# Sequential mutations in a 72-residue minibinder against an ankyrin repeat protein

The target was an ankyrin repeat domain-containing protein from *Sulfurovum* sp., and the sequence used may represent one domain of it.

Target sequence: MTAPLNPIRNITRGQNLIMDFMQTVQLDHTLDSSLMRWADVHQEDTSGYTALYWAISHNNMHNIQLLLDHGCTLKVSATLNAPFCAVACNNLEVLAYFIDKGIDINIKKNGRTLLEYATGLRRTEIVEYLKQIEKKCILLRHST

Starting binder: KLSMKYIRKQLYTLAINNNLEEAKKLFEGASRDQKKEMLEFLKDMADILKKYGFYEHYRNFKKIYRYLRKRL

Predicted complex (target, then binder):
Amino acid sequence: MTAPLNPIRNITRGQNLIMDFMQTVQLDHTLDSSLMRWADVHQEDTSGYTALYWAISHNNMHNIQLLLDHGCTLKVSATLNAPFCAVACNNLEVLAYFIDKGIDINIKKNGRTLLEYATGLRRTEIVEYLKQIEKKCILLRHST
Amino acid sequence: KLSMKYIRKQLYTLAINNNLEEAKKLFEGASRDQKKEMLEFLKDMADILKKYGFYEHYRNFKKIYRYLRKRL
């Protein structure tokens, strides 16, 4: 049985997983929960992206959940929050996860809603998903 | 005053390389609360290294942990 892709496998003299937390997430390796106590979950890479940005871009639900459980904020860069990042990455699964967790879908980026942002980027499946959520919300108001 | 982020980074490198003398100097310069965190860090990292089969590094971390614990 081969080991999973794991940042520990990259440990060498002076090149260690714990001090390379950001590299682990950037390479889409699985974060070990025992390492999270010592990780700087707020670290930004040289481009200003957080670990959460990279986990979202890779659709790595394990890493996303682990980061959130250890106190990372929804900030993924100076200009993006996690729901907008999921739209930019065309990652419906991650966006649906955030919405299921109760993240406000009416948040705005530069005056644009998630739906407007997804429409401009031609994220067709996400656009349809967001329209269905909006319609469901309207129907719930009228049915009570 | 050195931050715990800096201390942990330096301590990890020193322990990987079995550099007890420099680990001792770093420890002696730390506050009591920082020393306690350094010991917890060494123990946690040793357990992780053992879990993933890095036994030489595991032994380095354990040795340094045992030495420094006596100086808390």

All structures and all effects on binding described here were computed; none was measured.

## Step 1: p.Arg8Phe

Variant p.Arg8Phe on the binder; predicted affinity about matched to the running best, which at this point was the starting design. Position 8 lies in the binder's first helix, and the mutation exchanged a long, positively charged side chain for a bulky aromatic one. Neither version gave a reliable predicted interface, so no contacts could be compared and the result has no structural explanation. The starting design was kept, with Arg8 in place.

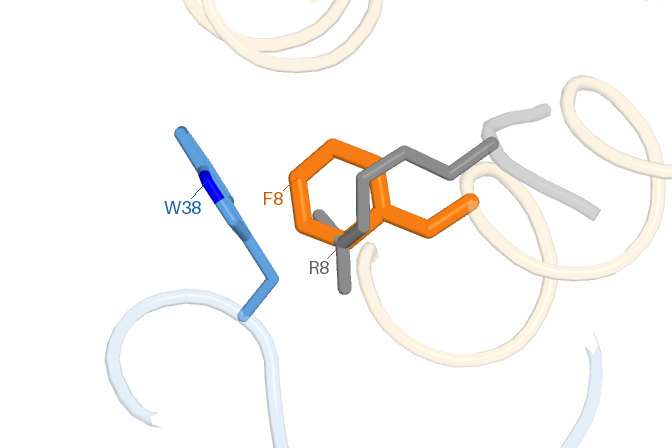
Close-up of p.Arg8Phe near the target's Trp38, with the old side chain in gray, the new one in orange and the target's residues in blue. In every panel, a dashed line is a polar contact in that particular model; the text follows the consensus of the predictions, so the two can differ.

## Step 2: p.Met45Phe

Introduced into the binder, p.Met45Phe gave a predicted affinity that was compromised. Met45 sits in the third helix. The mutation replaced a flexible, nonpolar side chain with a rigid aromatic one, so the position stayed hydrophobic but changed shape. Again the models placed neither side chain dependably against the target, and the contacts do not account for the loss. The mutation was not carried forward.

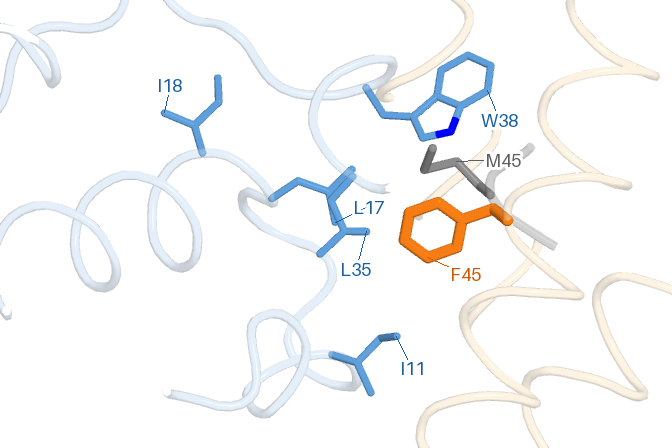
Close-up of p.Met45Phe with the target's Ile11, Leu17, Ile18, Leu35 and Trp38.

## Step 3: p.Tyr12Gln, p.Phe41Leu and p.Asp44Trp

The binder with p.Tyr12Gln, p.Phe41Leu and p.Asp44Trp was predicted to underperform the running best. Tyr12, in the first helix, lost its aromatic ring to a polar amide. In the third helix, Phe41 became a smaller aliphatic residue, and Asp44 exchanged its negative charge for a large aromatic group. No trustworthy interface was available before or after, so the contacts offer no reason, and the three mutations cannot be judged separately. All three were dropped.

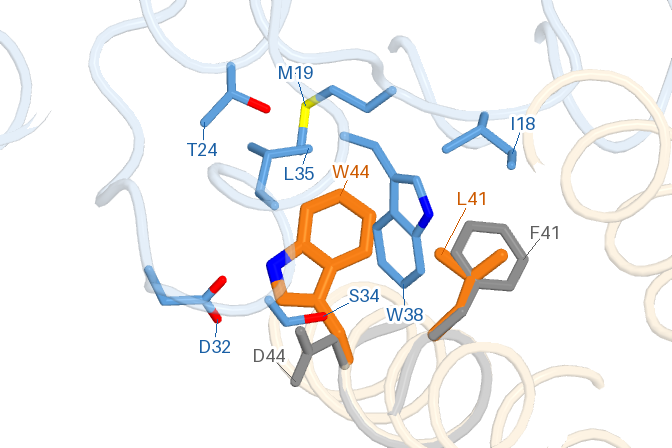
Close-up of p.Asp44Trp and p.Phe41Leu, with the old binder laid onto the new pose, near the target's Ile18, Met19, Thr24, Asp32, Ser34, Leu35 and Trp38.

## Step 4: p.Lys5Met

The binder with p.Lys5Met should bind the target about as avidly as the running best, according to the prediction. Position 5 is near the start of the first helix, and the mutation removed a positive charge while keeping a long side chain. With the interface still unresolved for both versions, it was impossible to say whether that charge had a partner on the target. Lys5 was retained.

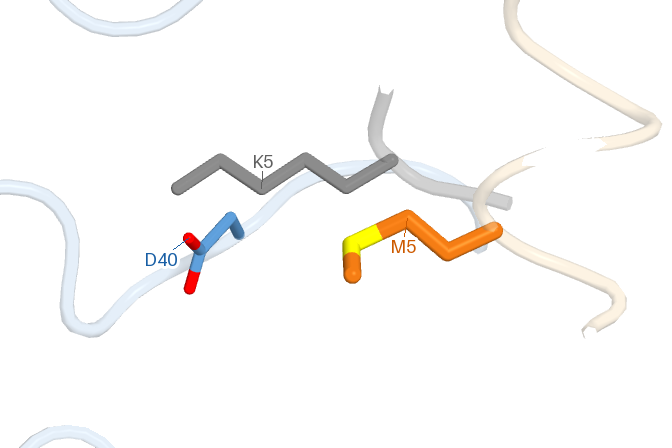
Close-up of p.Lys5Met near the target's Asp40.

## Step 5: p.Asn17Thr, p.Phe41Met and p.Tyr52His

For the binder carrying p.Asn17Thr, p.Phe41Met and p.Tyr52His, the association with the target was predicted to be disfavored relative to the running best. Asn17, in the first helix, became a smaller polar residue. In the third helix, Phe41 lost its aromatic ring and Tyr52 was exchanged for a smaller, more polar ring. None of these positions had a dependable contact in either model, so the cause remains open and no single mutation can be blamed. The starting design still stood.

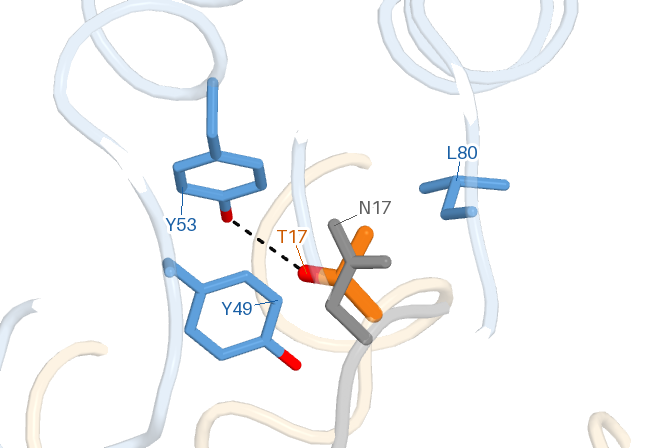
Close-up of p.Asn17Thr, with the old binder laid onto the new pose, near the target's Tyr49, Tyr53 and Leu80.

## Step 6: p.Arg8Val

Entry p.Arg8Val — predicted effect: favorable for binding. This mutation returned to position 8 in the first helix, this time with a small, branched, nonpolar side chain. Arg8 had no reliably modelled contact, whereas Val8 rested against the target's Trp38. Burying a nonpolar side chain against an aromatic one is plausibly part of the gain, although Phe8, also nonpolar, had brought no benefit, so hydrophobicity alone is not a sufficient explanation. The binder with Val8 became the running best.

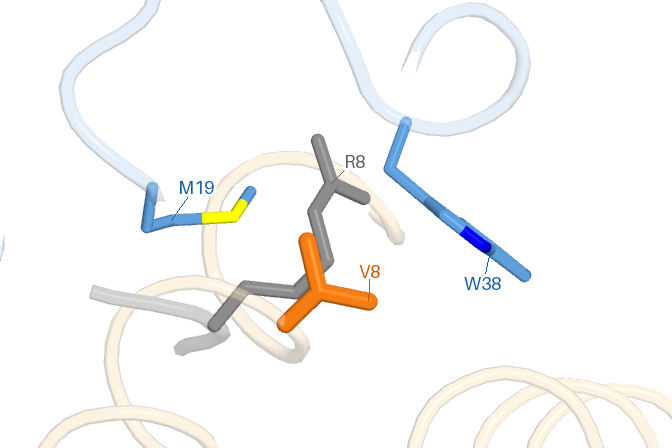
Close-up of p.Arg8Val near the target's Met19 and Trp38.

## Step 7: p.Asp44Glu, p.Ile48Met and p.Tyr52His

Variant p.Asp44Glu, p.Ile48Met and p.Tyr52His on the binder; predicted affinity decreased relative to the running best. All three positions lie in the third helix. Beforehand, Asp44 hydrogen-bonded to the target's Trp38, Ile48 sat against the target's Ser34 and Leu35, and Tyr52 made only weak contact with the target's Pro7, Ile8 and Asp32. Afterward, none of the three replacements had a reliable contact. Losing the hydrogen bond and the contact with Leu35 probably contributed, but the shares cannot be separated. The Val8 binder was retained unchanged.

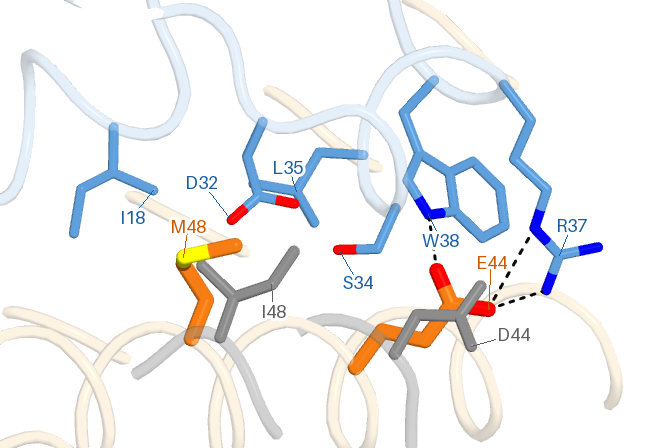
Close-up of p.Ile48Met and p.Asp44Glu with the target's Ile18, Asp32, Ser34, Leu35, Arg37 and Trp38.

## Step 8: p.Tyr52Arg

Introduced into the binder, p.Tyr52Arg gave a predicted affinity that was roughly conserved. The mutation replaced an aromatic side chain in the third helix with a long, positively charged one. Tyr52 had touched the target only lightly; Arg52 lay against the target's Ile18 and formed a salt bridge with its Asp32. Meanwhile, the binder's Ile48 lost its contact with the target's Ser34. The new charge pairing may have been offset by changes elsewhere. The mutation was not adopted, and Tyr52 stayed.

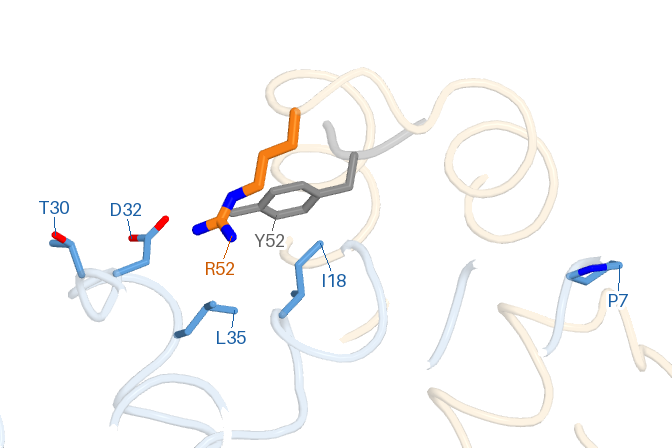
Close-up of p.Tyr52Arg near the target's Pro7, Ile18, Thr30, Asp32 and Leu35.

## Step 9: p.Lys9Asn, p.Tyr52Arg and p.Phe54Glu

The binder with p.Lys9Asn, p.Tyr52Arg and p.Phe54Glu was predicted to outbind the running best by a large margin. Lys9, in the first helix, had no steady partner; Asn9 hydrogen-bonded to the backbone of the target's Ile18 and rested against that residue. Arg52 now paired with the target's Asp20, though it also lay close to the like-charged Arg13. In the loop after the third helix, Phe54 gave up contacts with the target's Ile8, Ile11 and Ile18, while Glu54 formed a salt bridge with Arg13.

The binder also shifted on the target, and its unchanged Tyr12 gained contacts with the target's Leu17 and Asp20, including a hydrogen bond to the latter. The added polar and charged pairings plausibly favored this arrangement. Arg52 alone had made little difference in the earlier pose, but the shares of the other two mutations are unknown. All three were carried forward together, alongside Val8.

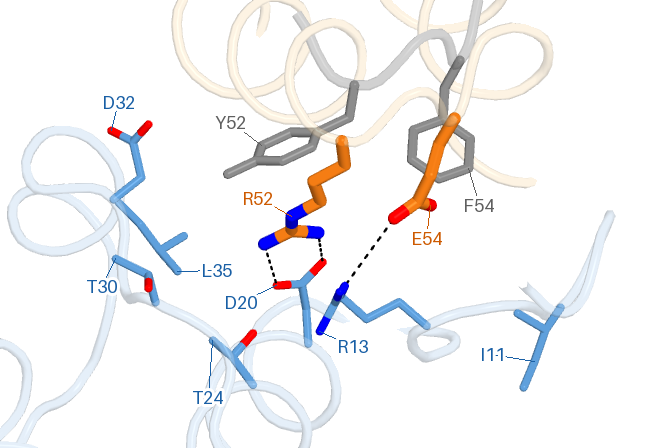
Close-up of p.Tyr52Arg and p.Phe54Glu with the target's Ile11, Arg13, Asp20, Thr24, Thr30, Asp32 and Leu35.

## Step 10: p.Lys5Arg, p.Glu40Ile and p.Asp44Glu

The binder with p.Lys5Arg, p.Glu40Ile and p.Asp44Glu should bind the target far less avidly than the running best, according to the prediction. In the first helix, Lys5 had formed a salt bridge with the target's Asp40; Arg5 still touched Asp40 but lost the salt bridge. In the third helix, Ile40 kept Glu40's contact with the target's Trp38 but could not keep its salt bridge with Arg37. Glu44 retained the hydrogen bond to Trp38 and gained a salt bridge with Arg37. The lost charge pairs may have outweighed that gain, but the combination hides each mutation's share. None was adopted.

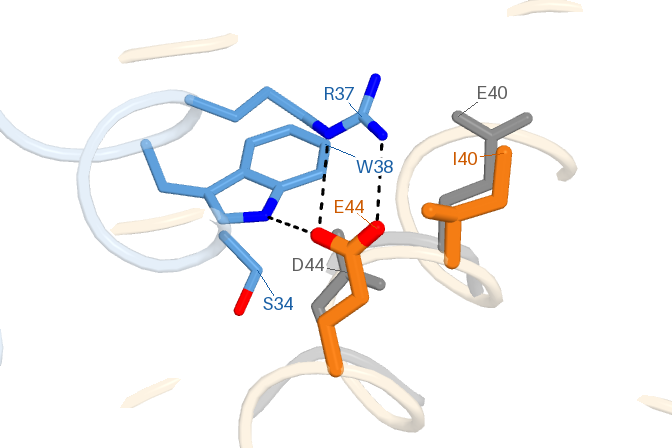
Close-up of p.Asp44Glu and p.Glu40Ile near the target's Ser34, Arg37 and Trp38.

## Step 11: p.Glu40Tyr

For the binder carrying p.Glu40Tyr, the association with the target was predicted to be disfavored relative to the running best. Here position 40 in the third helix was changed alone. Glu40 had paired with the target's Arg37 while resting against Trp38; Tyr40 kept only the Trp38 contact. The binder's Glu37 picked up a salt bridge with Arg37, evidently without restoring the predicted affinity. The loss fits the absence of a negative charge at position 40. Glu40 was kept.

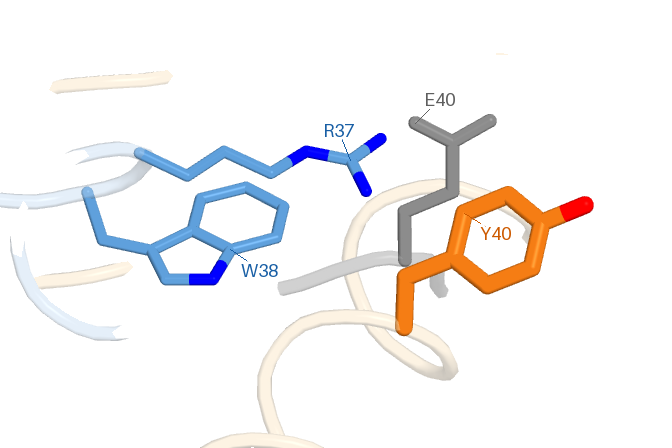
Close-up of p.Glu40Tyr near the target's Arg37 and Trp38.

## Step 12: p.Tyr12Lys

Entry p.Tyr12Lys — predicted effect: strongly unfavorable for binding. In the first helix, Tyr12 had rested against the target's Gln15, Asn16, Leu17 and Asp20 and hydrogen-bonded to Asp20. Lys12 touched only the target's Met19. The whole pose moved, costing the binder's Arg52 its salt bridge with Asp20 and its Asn9 the contact with Ile18. Lysine lacks the aromatic ring that had filled this site, which may be why the arrangement was not maintained. Tyr12 remained in the running best.

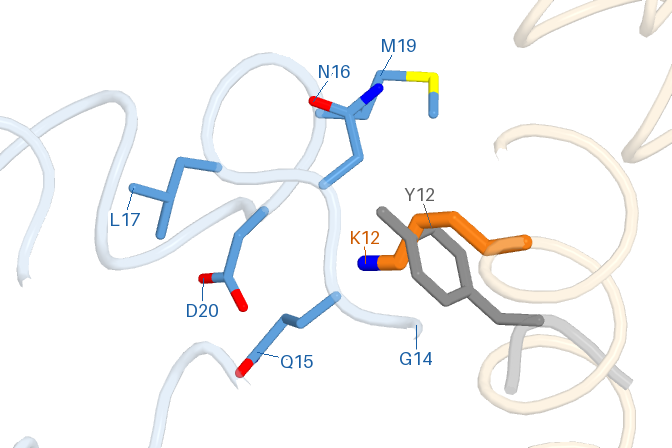
Close-up of p.Tyr12Lys with the target's Gly14, Gln15, Asn16, Leu17, Met19 and Asp20.

## Step 13: p.Arg52Tyr

Variant p.Arg52Tyr on the binder; predicted affinity greatly decreased relative to the running best. This mutation restored the original residue at position 52 of the third helix, now in the newer pose. The salt bridge between Arg52 and the target's Asp20 disappeared. Tyr52 instead touched the target's Pro7 and Ile8, hydrogen-bonded to Asp32, and made a hydrogen bond to Asn6 through its own backbone. These contacts apparently did not compensate for the lost charge pair. Arg52 was kept.

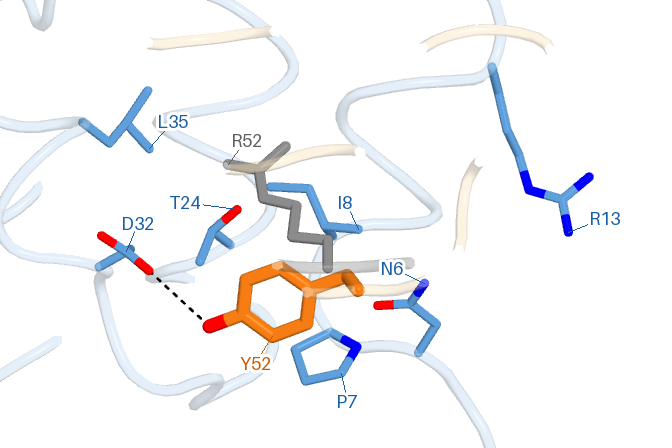
Close-up of p.Arg52Tyr near the target's Asn6, Pro7, Ile8, Arg13, Thr24, Asp32 and Leu35.

## Step 14: p.Arg52Val

Introduced into the binder, p.Arg52Val gave a predicted affinity that was severely compromised. The same third-helix position now received a short, nonpolar side chain. Arg52's contacts with the target's Arg13 and Asp20 were not replaced by any dependable contact from Val52. An uncharged side chain cannot form a salt bridge with Asp20, which is the likeliest reason visible in the models. Arg52 again stayed.

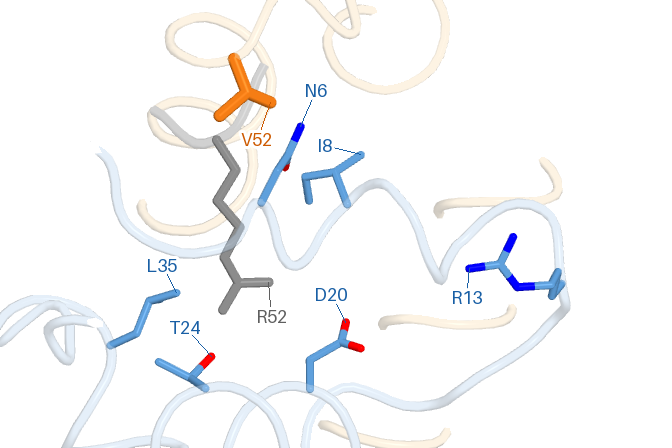
Close-up of p.Arg52Val near the target's Asn6, Ile8, Arg13, Asp20, Thr24 and Leu35.

## Step 15: p.Asn9Glu, p.Asp44Gly and p.Arg52Glu

The binder with p.Asn9Glu, p.Asp44Gly and p.Arg52Glu was predicted to underperform the running best by a wide margin. Asn9 had hydrogen-bonded to the backbone of the target's Ile18, Asp44 to Trp38, and Arg52 had paired with Asp20. No reliable contact remained at any of the three positions. Glu52 would place a negative charge where the target already has one in Asp20, a probable contributor, but the three effects cannot be disentangled. All were discarded.

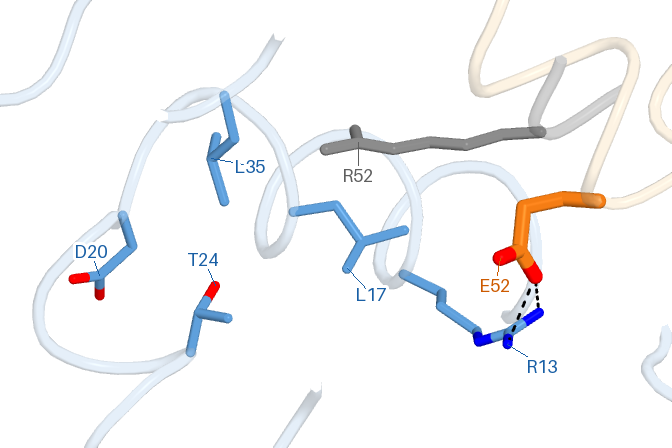
Close-up of p.Arg52Glu near the target's Arg13, Leu17, Asp20, Thr24 and Leu35.

## Step 16: p.Lys5Tyr, p.Tyr12Phe and p.Phe41Leu

The binder with p.Lys5Tyr, p.Tyr12Phe and p.Phe41Leu should bind the target much less avidly than the running best, according to the prediction. Lys5 had paired with the target's Asp40, Tyr12 had hydrogen-bonded to Asp20, and Phe41, in the third helix, had rested against Leu17 and Trp38. None of the replacements made a dependable contact. Phe12 kept the ring but lacked the hydroxyl needed for a side-chain hydrogen bond, a possible factor among three simultaneous changes. The running best was left unaltered.

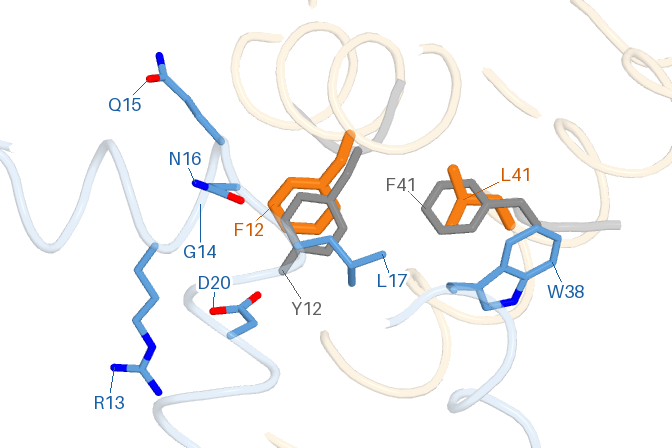
Close-up of p.Tyr12Phe and p.Phe41Leu near the target's Arg13, Gly14, Gln15, Asn16, Leu17, Asp20 and Trp38.

## The overall best design

The best-ranked binder was the one from step 9, combining p.Arg8Val, p.Lys9Asn, p.Tyr52Arg and p.Phe54Glu. It was predicted to bind far better than the starting design, through a confidently modelled interface.

Final binder: KLSMKYIVNQLYTLAINNNLEEAKKLFEGASRDQKKEMLEFLKDMADILKKRGEYEHYRNFKKIYRYLRKRL

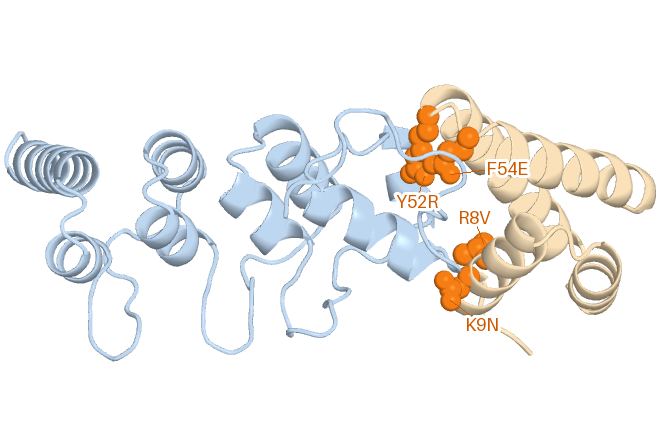
The whole final complex, with the target in pale blue, the binder in pale orange and the side chains that differ from the start shown as orange spheres.

## What this target wants from a binder

The predictions favor two binder helices, the first and third, that match the target's charges around a nonpolar and aromatic center. The clearest case is position 52: in the final pose, arginine pairs with the target's Asp20, and tyrosine or valine there was heavily penalized. Position 12 favors tyrosine, which combines a ring with a hydrogen bond to Asp20; lysine was a poor substitute. Position 40 favors glutamate, which pairs with Arg37 while touching Trp38.

At position 8, a small nonpolar valine against Leu17 and Trp38 is favored over arginine, and phenylalanine showed no similar gain. Other preferences are less certain because the mutations came in groups: lysine at 5 facing Asp40, asparagine at 9 reaching the backbone of Ile18, phenylalanine at 41 against Leu17 and Trp38, aspartate at 44 bonded to Trp38, isoleucine at 48 near Leu35, and glutamate at 54 facing Arg13. Methionine at 45 is favored over phenylalanine, for reasons the contacts do not show.

The predictions therefore advise against removing the charge at positions 40 and 52, or the aromatic ring at 12. They also suggest that extra contacts do not reliably make up for a lost charge pair, and that a mutation's value can depend on the pose: Arg52 made little difference alone in the earlier pose, yet mattered greatly in the final one.